A nanobody against a plasmid stabilization protein

The target is a plasmid stabilization protein from Methanomicrobia, possibly a single domain of it: MQSFHITFKSGVEKDLKKIAREFIPSLLEKAESLAKDPIPRDCVKISGAENYYRVRSGEYRIIYQVLRDEREVVIHYIRHRRVVYRHF

The starting binder is a nanobody, numbered sequentially rather than by an antibody scheme: QVQLVESGGGLVQAGDSLTLSCAASGRTSILRTMGWFRQHPGKEREFVASIFVIGDRTYYADSVKGRFTISRDDVKNMVYLQMNSLKPEDTAVYYCAAQRRYTTNFSPGAFDYWGQGTQVTVSS

Co-folded model of the target and the binder:
Amino acid sequence: MQSFHITFKSGVEKDLKKIAREFIPSLLEKAESLAKDPIPRDCVKISGAENYYRVRSGEYRIIYQVLRDEREVVIHYIRHRRVVYRHF
Amino acid sequence: QVQLVESGGGLVQAGDSLTLSCAASGRTSILRTMGWFRQHPGKEREFVASIFVIGDRTYYADSVKGRFTISRDDVKNMVYLQMNSLKPEDTAVYYCAAQRRYTTNFSPGAFDYWGQGTQVTVSS
């Protein structure tokens, strides 16, 4: 069984610069866990966007896309739960 | 245009430690993941370790986990590989490599930039 690989979009780089350094390791660990389980029980499918999901990690949400043919999980954003966002 | 230059290779005995350095120059602001590969004689390059330039998240091949440590110096544009408890099986040419994406895709084909390599030889 081949795990997915994780790719972080440039938006994540910008998001991480806004996040206190002490939270970054756990957020990255949560994102990396999607390699073995891209659609975990606690994920939410994002309506209006094909193959987009979100998972939580503390006060943050990780928004990602699952590309099954490529065996890739693309992390688009890591945002605080209070941040309003729209389909990409 | 990015240049990567390795240094620190050499001949050591089993059990010794060695630190490799990689200096990056040119358009280094486009680099997102930097790492080390190694190539045994007659074999393909294999992944050793990588580090993201933001957050300093690190990844290791199972064969070196616990013995090797990758690290970065942001100011100097340097990446290091500390190799402890070296074994004859670690003998290889070690390559510094870099790519423009933050990714756990560690295939050699995912890396855009490569150094010339530095020889590490571990004698019994």

The site on the target combines strand residues (His5 to Phe8, and Glu72) with helical ones (Glu13, Leu16, Pro25, Leu28, Glu29 and Glu32). The nanobody's CDR3 loop runs along the strand, CDR2 meets Phe8 and the helices, and CDR1 reaches Glu13. All structures and binding outcomes here come from computation, and none has been measured.

The first candidate changes the binder's arginine 57 to serine and asparagine 105 to tyrosine. Predicted affinity falls relative to the starting design. In CDR2, Arg57 lies against the target's Leu28 and Glu32 and forms a salt bridge with the latter, whereas serine offers only a hydrogen bond to Glu32. In CDR3, Tyr105 rests on the target's His5 as asparagine did. The lost charge pair is a plausible cause, though the changes are not tested separately.

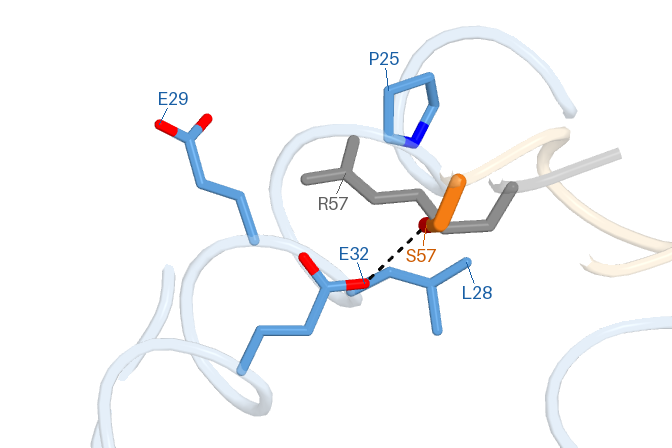
Arginine 57 to serine near the target's Pro25, Leu28, Glu29 and Glu32, with the old side chain gray, the new one orange and target residues blue. Only one of the repeated predictions is pictured each time, with dashes for its possible hydrogen bonds; the discussion ignores those that don't recur across predictions.

Changing threonine 103 to phenylalanine and threonine 104 to leucine, both in CDR3, has a strongly detrimental effect on modelled binding. Both threonines hydrogen-bond to the backbone of the target's Ile6, and Thr103 also bonds to Thr7. The replacements are larger and lack hydroxyl groups, which may suit a strand edge poorly. The candidate cannot be placed reliably on the target, so its contacts are unknown.

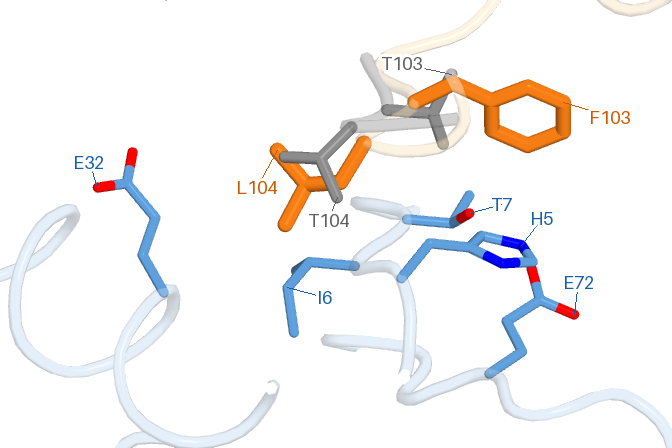
Threonine 103 to phenylalanine and threonine 104 to leucine, overlaid on the earlier design's pose beside the target's His5, Ile6, Thr7, Glu32 and Glu72.

Arginine 32 to lysine, with tyrosine 102 to leucine, gives a better predicted binder. In CDR1, Lys32 keeps the salt bridge to the target's Glu13 and adds close packing against it. In CDR3, Leu102 preserves the backbone hydrogen bond and packing with the target's Phe8 but gives up tyrosine's contact with Glu13. Nearby, the binder's Ile54 trades the target's Lys17 for Leu16. Neither change can be credited alone, and both carry forward into the best design so far.

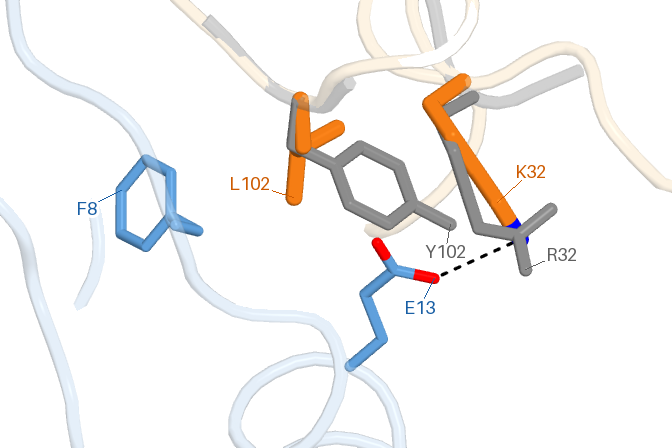
Arginine 32 to lysine and tyrosine 102 to leucine, with the target's Phe8 and Glu13.

Returning lysine 32 to arginine while changing isoleucine 54 to asparagine appears to hurt predicted binding badly. Arginine retains the salt bridge to the target's Glu13 but not the packing. In CDR2, Ile54 lies against Glu13 and Leu16, while the polar asparagine makes no lasting contact. The two losses may compound each other.

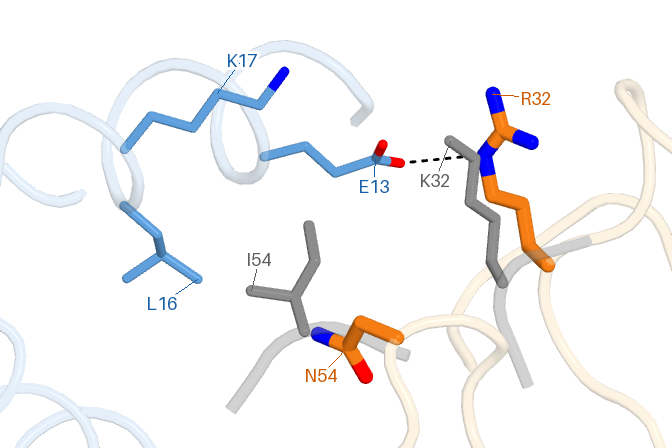
Lysine 32 to arginine and isoleucine 54 to asparagine, with the target's Glu13, Leu16 and Lys17.

With threonine 104 to isoleucine, computed affinity drops below that of the best design so far. The backbone pairing with the target's Ile6 survives, and isoleucine gains contacts with Ile6, Phe8 and Glu32. However, the hydroxyl's bond to the Ile6 backbone disappears, and the neighboring Thr103 loses its hold on the target's Thr7. The added packing apparently does not repay these hydrogen bonds.

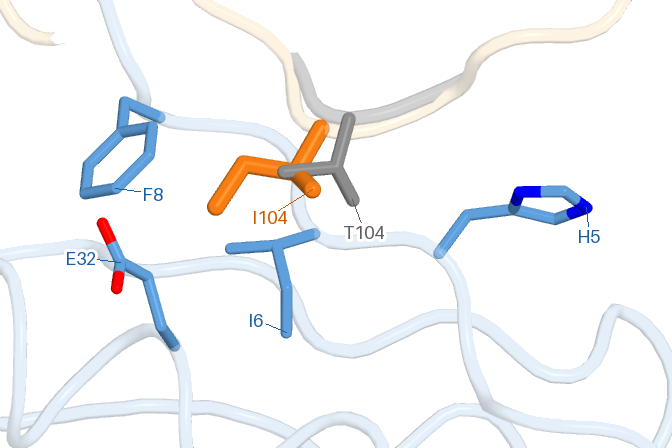
Threonine 104 to isoleucine, with the target's His5, Ile6, Phe8 and Glu32.

The predicted effect of glycine 55 to leucine, in CDR2, is favorable. Glycine only grazes the target's Ile24 and Leu28, whereas leucine settles against Leu16 and Leu28, probably shielding these nonpolar side chains from water. The binder's Ile54 gives up Leu16, while Arg57 regains Leu28 and Leu102 reaches Glu13. Leu55 joins Lys32 and Leu102 in the best design so far.

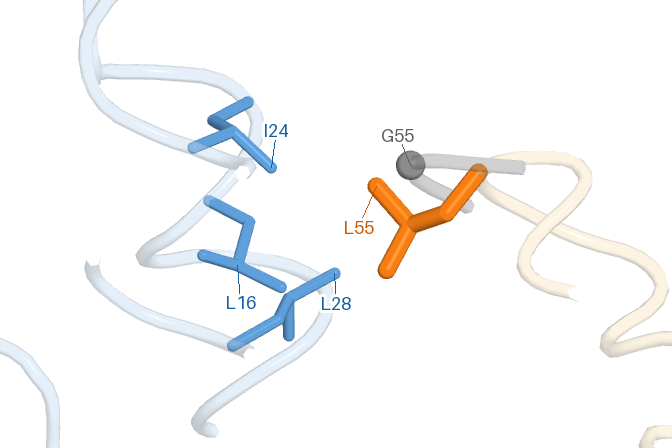
Glycine 55 to leucine, with the target's Leu16, Ile24 and Leu28.

Tyrosine 59 to aspartate, together with threonine 104 to serine, makes a much worse binder in the model. Serine keeps both bonds to the target's Ile6 and adds a backbone bond to His5. In CDR2, Tyr59 lies against the target's Glu32 and hydrogen-bonds to it, but the short, negative aspartate does neither. Suspicion falls on position 59, although the loss of threonine's methyl group may also matter.

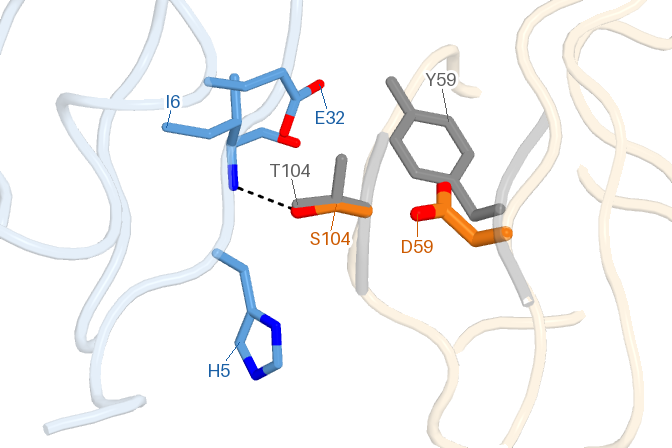
Tyrosine 59 to aspartate and threonine 104 to serine, with the target's His5, Ile6 and Glu32.

Phenylalanine 52 to serine looks very damaging to predicted binding. This CDR2 ring rests against the target's Phe8, and serine makes no consistent contact in its place. The binder's Leu55 also loses Leu16, and Leu102 loses Glu13, suggesting that the ring supports its neighbors as well as covering Phe8.

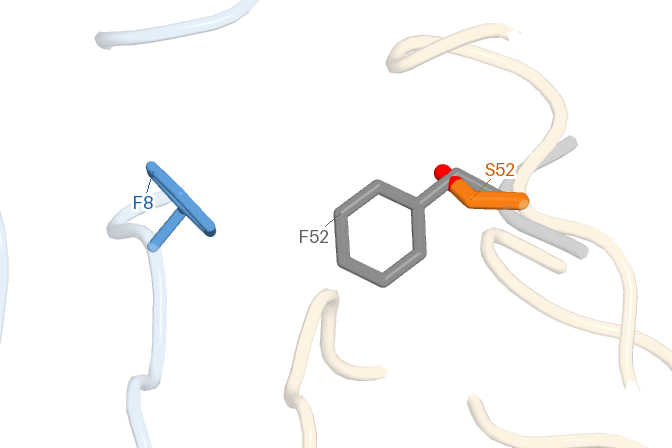
Phenylalanine 52 to serine, with the target's Phe8.

Expected affinity decreases sharply after threonine 104 to lysine. The backbone pairing with the target's Ile6 remains, but the side-chain bond is gone. Lysine touches the target's Glu32 without forming a salt bridge, so its charge seems to offer little compensation.

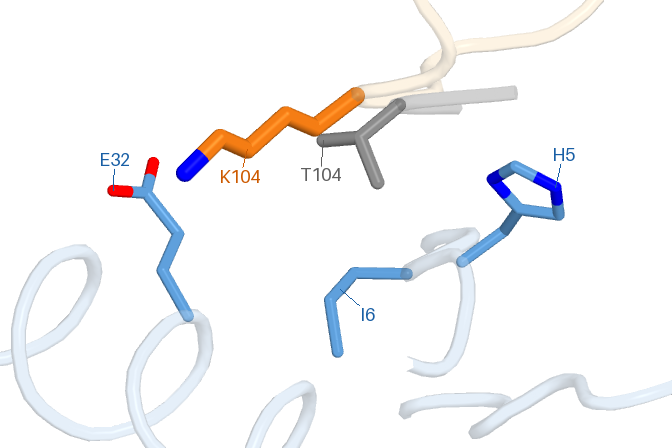
Threonine 104 to lysine, with the target's His5, Ile6 and Glu32.

The combined effect of leucine 55 to threonine and arginine 57 to glycine on computed binding is severely unfavorable. Threonine keeps contact with the target's Leu16 and exchanges Leu28 for Ile24. Glycine abandons both Leu28 and the salt bridge to Glu32. The pair thus uncovers Leu28 and removes a charge pair, and either could contribute.

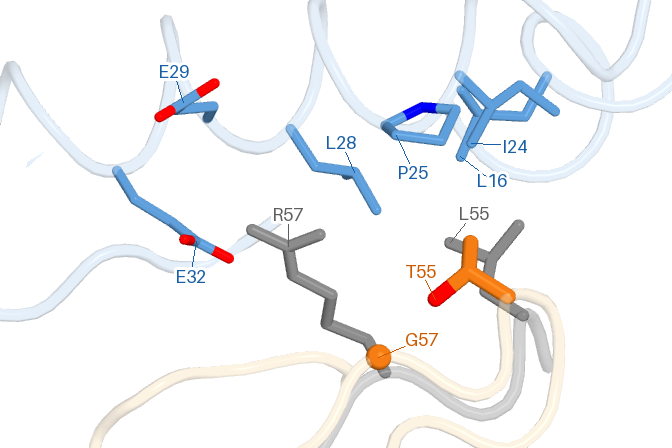
Leucine 55 to threonine and arginine 57 to glycine, with the target's Leu16, Ile24, Pro25, Leu28, Glu29 and Glu32.

Threonine 104 to histidine yields a far weaker predicted binder. The ring lies against the target's Ile6 and Glu32 and the backbone pairing persists, but histidine does not reproduce threonine's side-chain bond to Ile6. Polarity alone seems insufficient, probably because the donor must sit close to the strand.

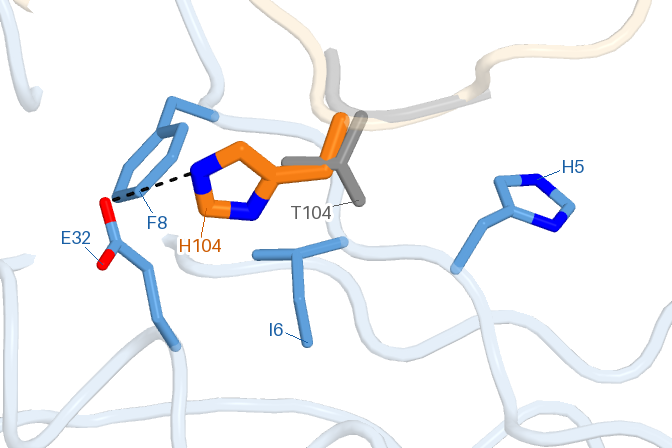
Threonine 104 to histidine, with the target's His5, Ile6, Phe8 and Glu32.

Reverting leucine 55 to glycine and changing arginine 101 to glutamate seems, by prediction, to weaken binding. Glycine surrenders the packing against the target's Leu16 and Leu28. In CDR3, Arg101 hydrogen-bonds to the target's Thr7 and pairs with Glu72, while glutamate merely brushes Thr7. Because the reversion undoes an earlier gain, the cost of the charge reversal is uncertain.

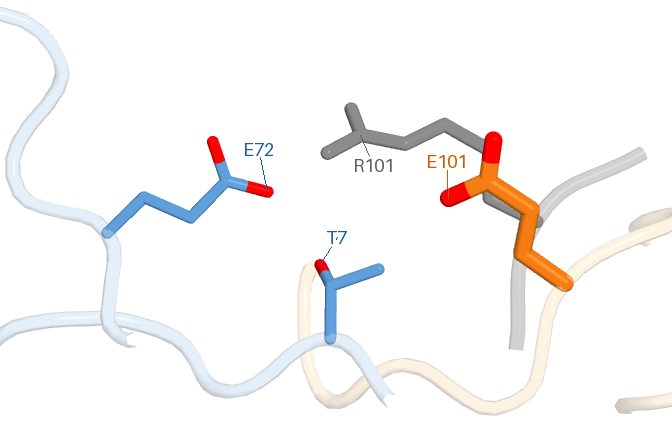
Arginine 101 to glutamate, with the target's Thr7 and Glu72.

Following isoleucine 54 to lysine, modelled affinity stays about the same, and the change is not kept. Isoleucine's contact with the target's Glu13 is lost, and lysine forms no stable replacement despite its complementary charge. That contact appears dispensable with Leu55 present, so its loss alone may not explain the earlier asparagine candidate.

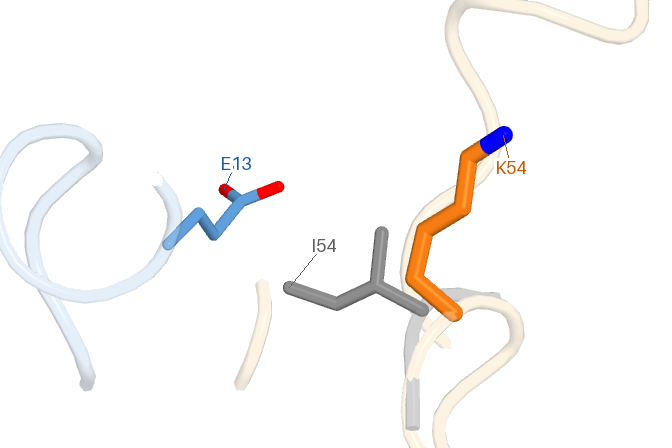
Isoleucine 54 to lysine, with the target's Glu13.

The effect of threonine 103 to glutamine is predicted to be detrimental. Glutamine still touches and hydrogen-bonds to the target's Thr7, but the bond to the Ile6 backbone is lost. Threonine's short reach probably lets it serve both partners at once.

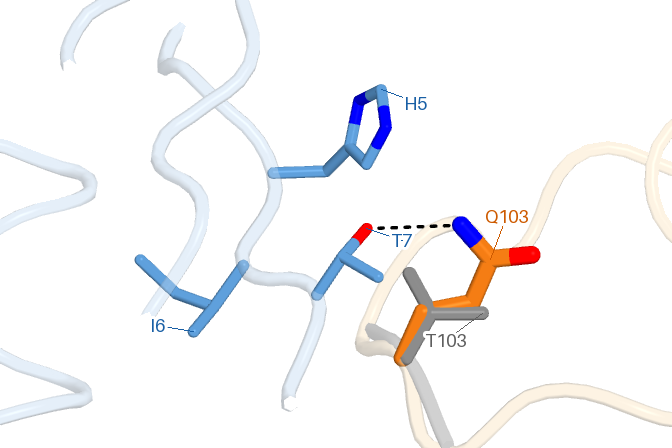
Threonine 103 to glutamine, with the target's His5, Ile6 and Thr7.

Tyrosine 59 to aspartate, this time with threonine 104 to leucine, produces a much poorer computed binder. Aspartate replaces tyrosine's hydrogen bond with a like charge near the target's Glu32. Leucine touches Ile6, Phe8 and Glu32 but loses both bonds to Ile6. The binder's Arg101 also loses its bridge to Glu72, and Thr103 its bond to Thr7. Repulsion and disturbed strand pairing may both contribute.

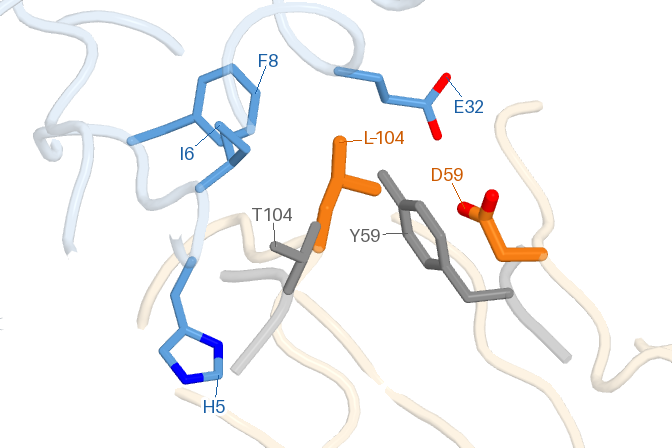
Tyrosine 59 to aspartate and threonine 104 to leucine, with the target's His5, Ile6, Phe8 and Glu32.

Leucine 55 to isoleucine, with arginine 101 to tyrosine, appears to reduce predicted binding. Isoleucine, which branches closer to the backbone, keeps the target's Leu28 but misses Leu16. Tyrosine leans on Thr7 without arginine's hydrogen bond or its bridge to Glu72. The two costs cannot be separated.

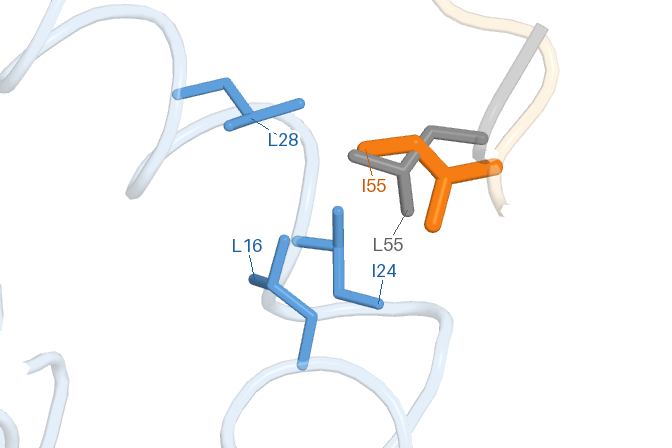
Leucine 55 to isoleucine, with the target's Leu16, Ile24 and Leu28.

The best design overall carries arginine 32 to lysine, glycine 55 to leucine and tyrosine 102 to leucine. It has a confidently modelled interface and is predicted to bind far better than the starting nanobody: QVQLVESGGGLVQAGDSLTLSCAASGRTSILKTMGWFRQHPGKEREFVASIFVILDRTYYADSVKGRFTISRDDVKNMVYLQMNSLKPEDTAVYYCAAQRRLTTNFSPGAFDYWGQGTQVTVSS

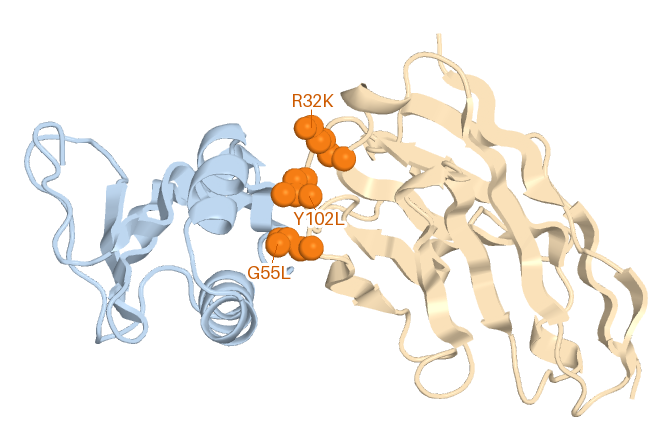
The final complex, with the target pale blue, the binder pale orange and side chains that differ from the start as orange spheres.

Along this target's strand, the predictions favor backbone pairing from binder positions 102 and 104, with threonines at 103 and 104 bonding to the Ile6 backbone. Over the nonpolar surface, they favor phenylalanine at 52 against Phe8 and leucine at 55 spanning Leu16 and Leu28. Leucine at 102 and lysine at 32, facing Phe8 and Glu13, are favored as a pair. On evidence from combined changes only, the target's other glutamates suit arginine at 57 and tyrosine at 59 for Glu32, and arginine at 101 for Glu72. Position 54 tolerates lysine. The predictions argue against larger side chains at 103 and 104, a small polar one at 52 and, less directly, acidic residues facing the glutamates.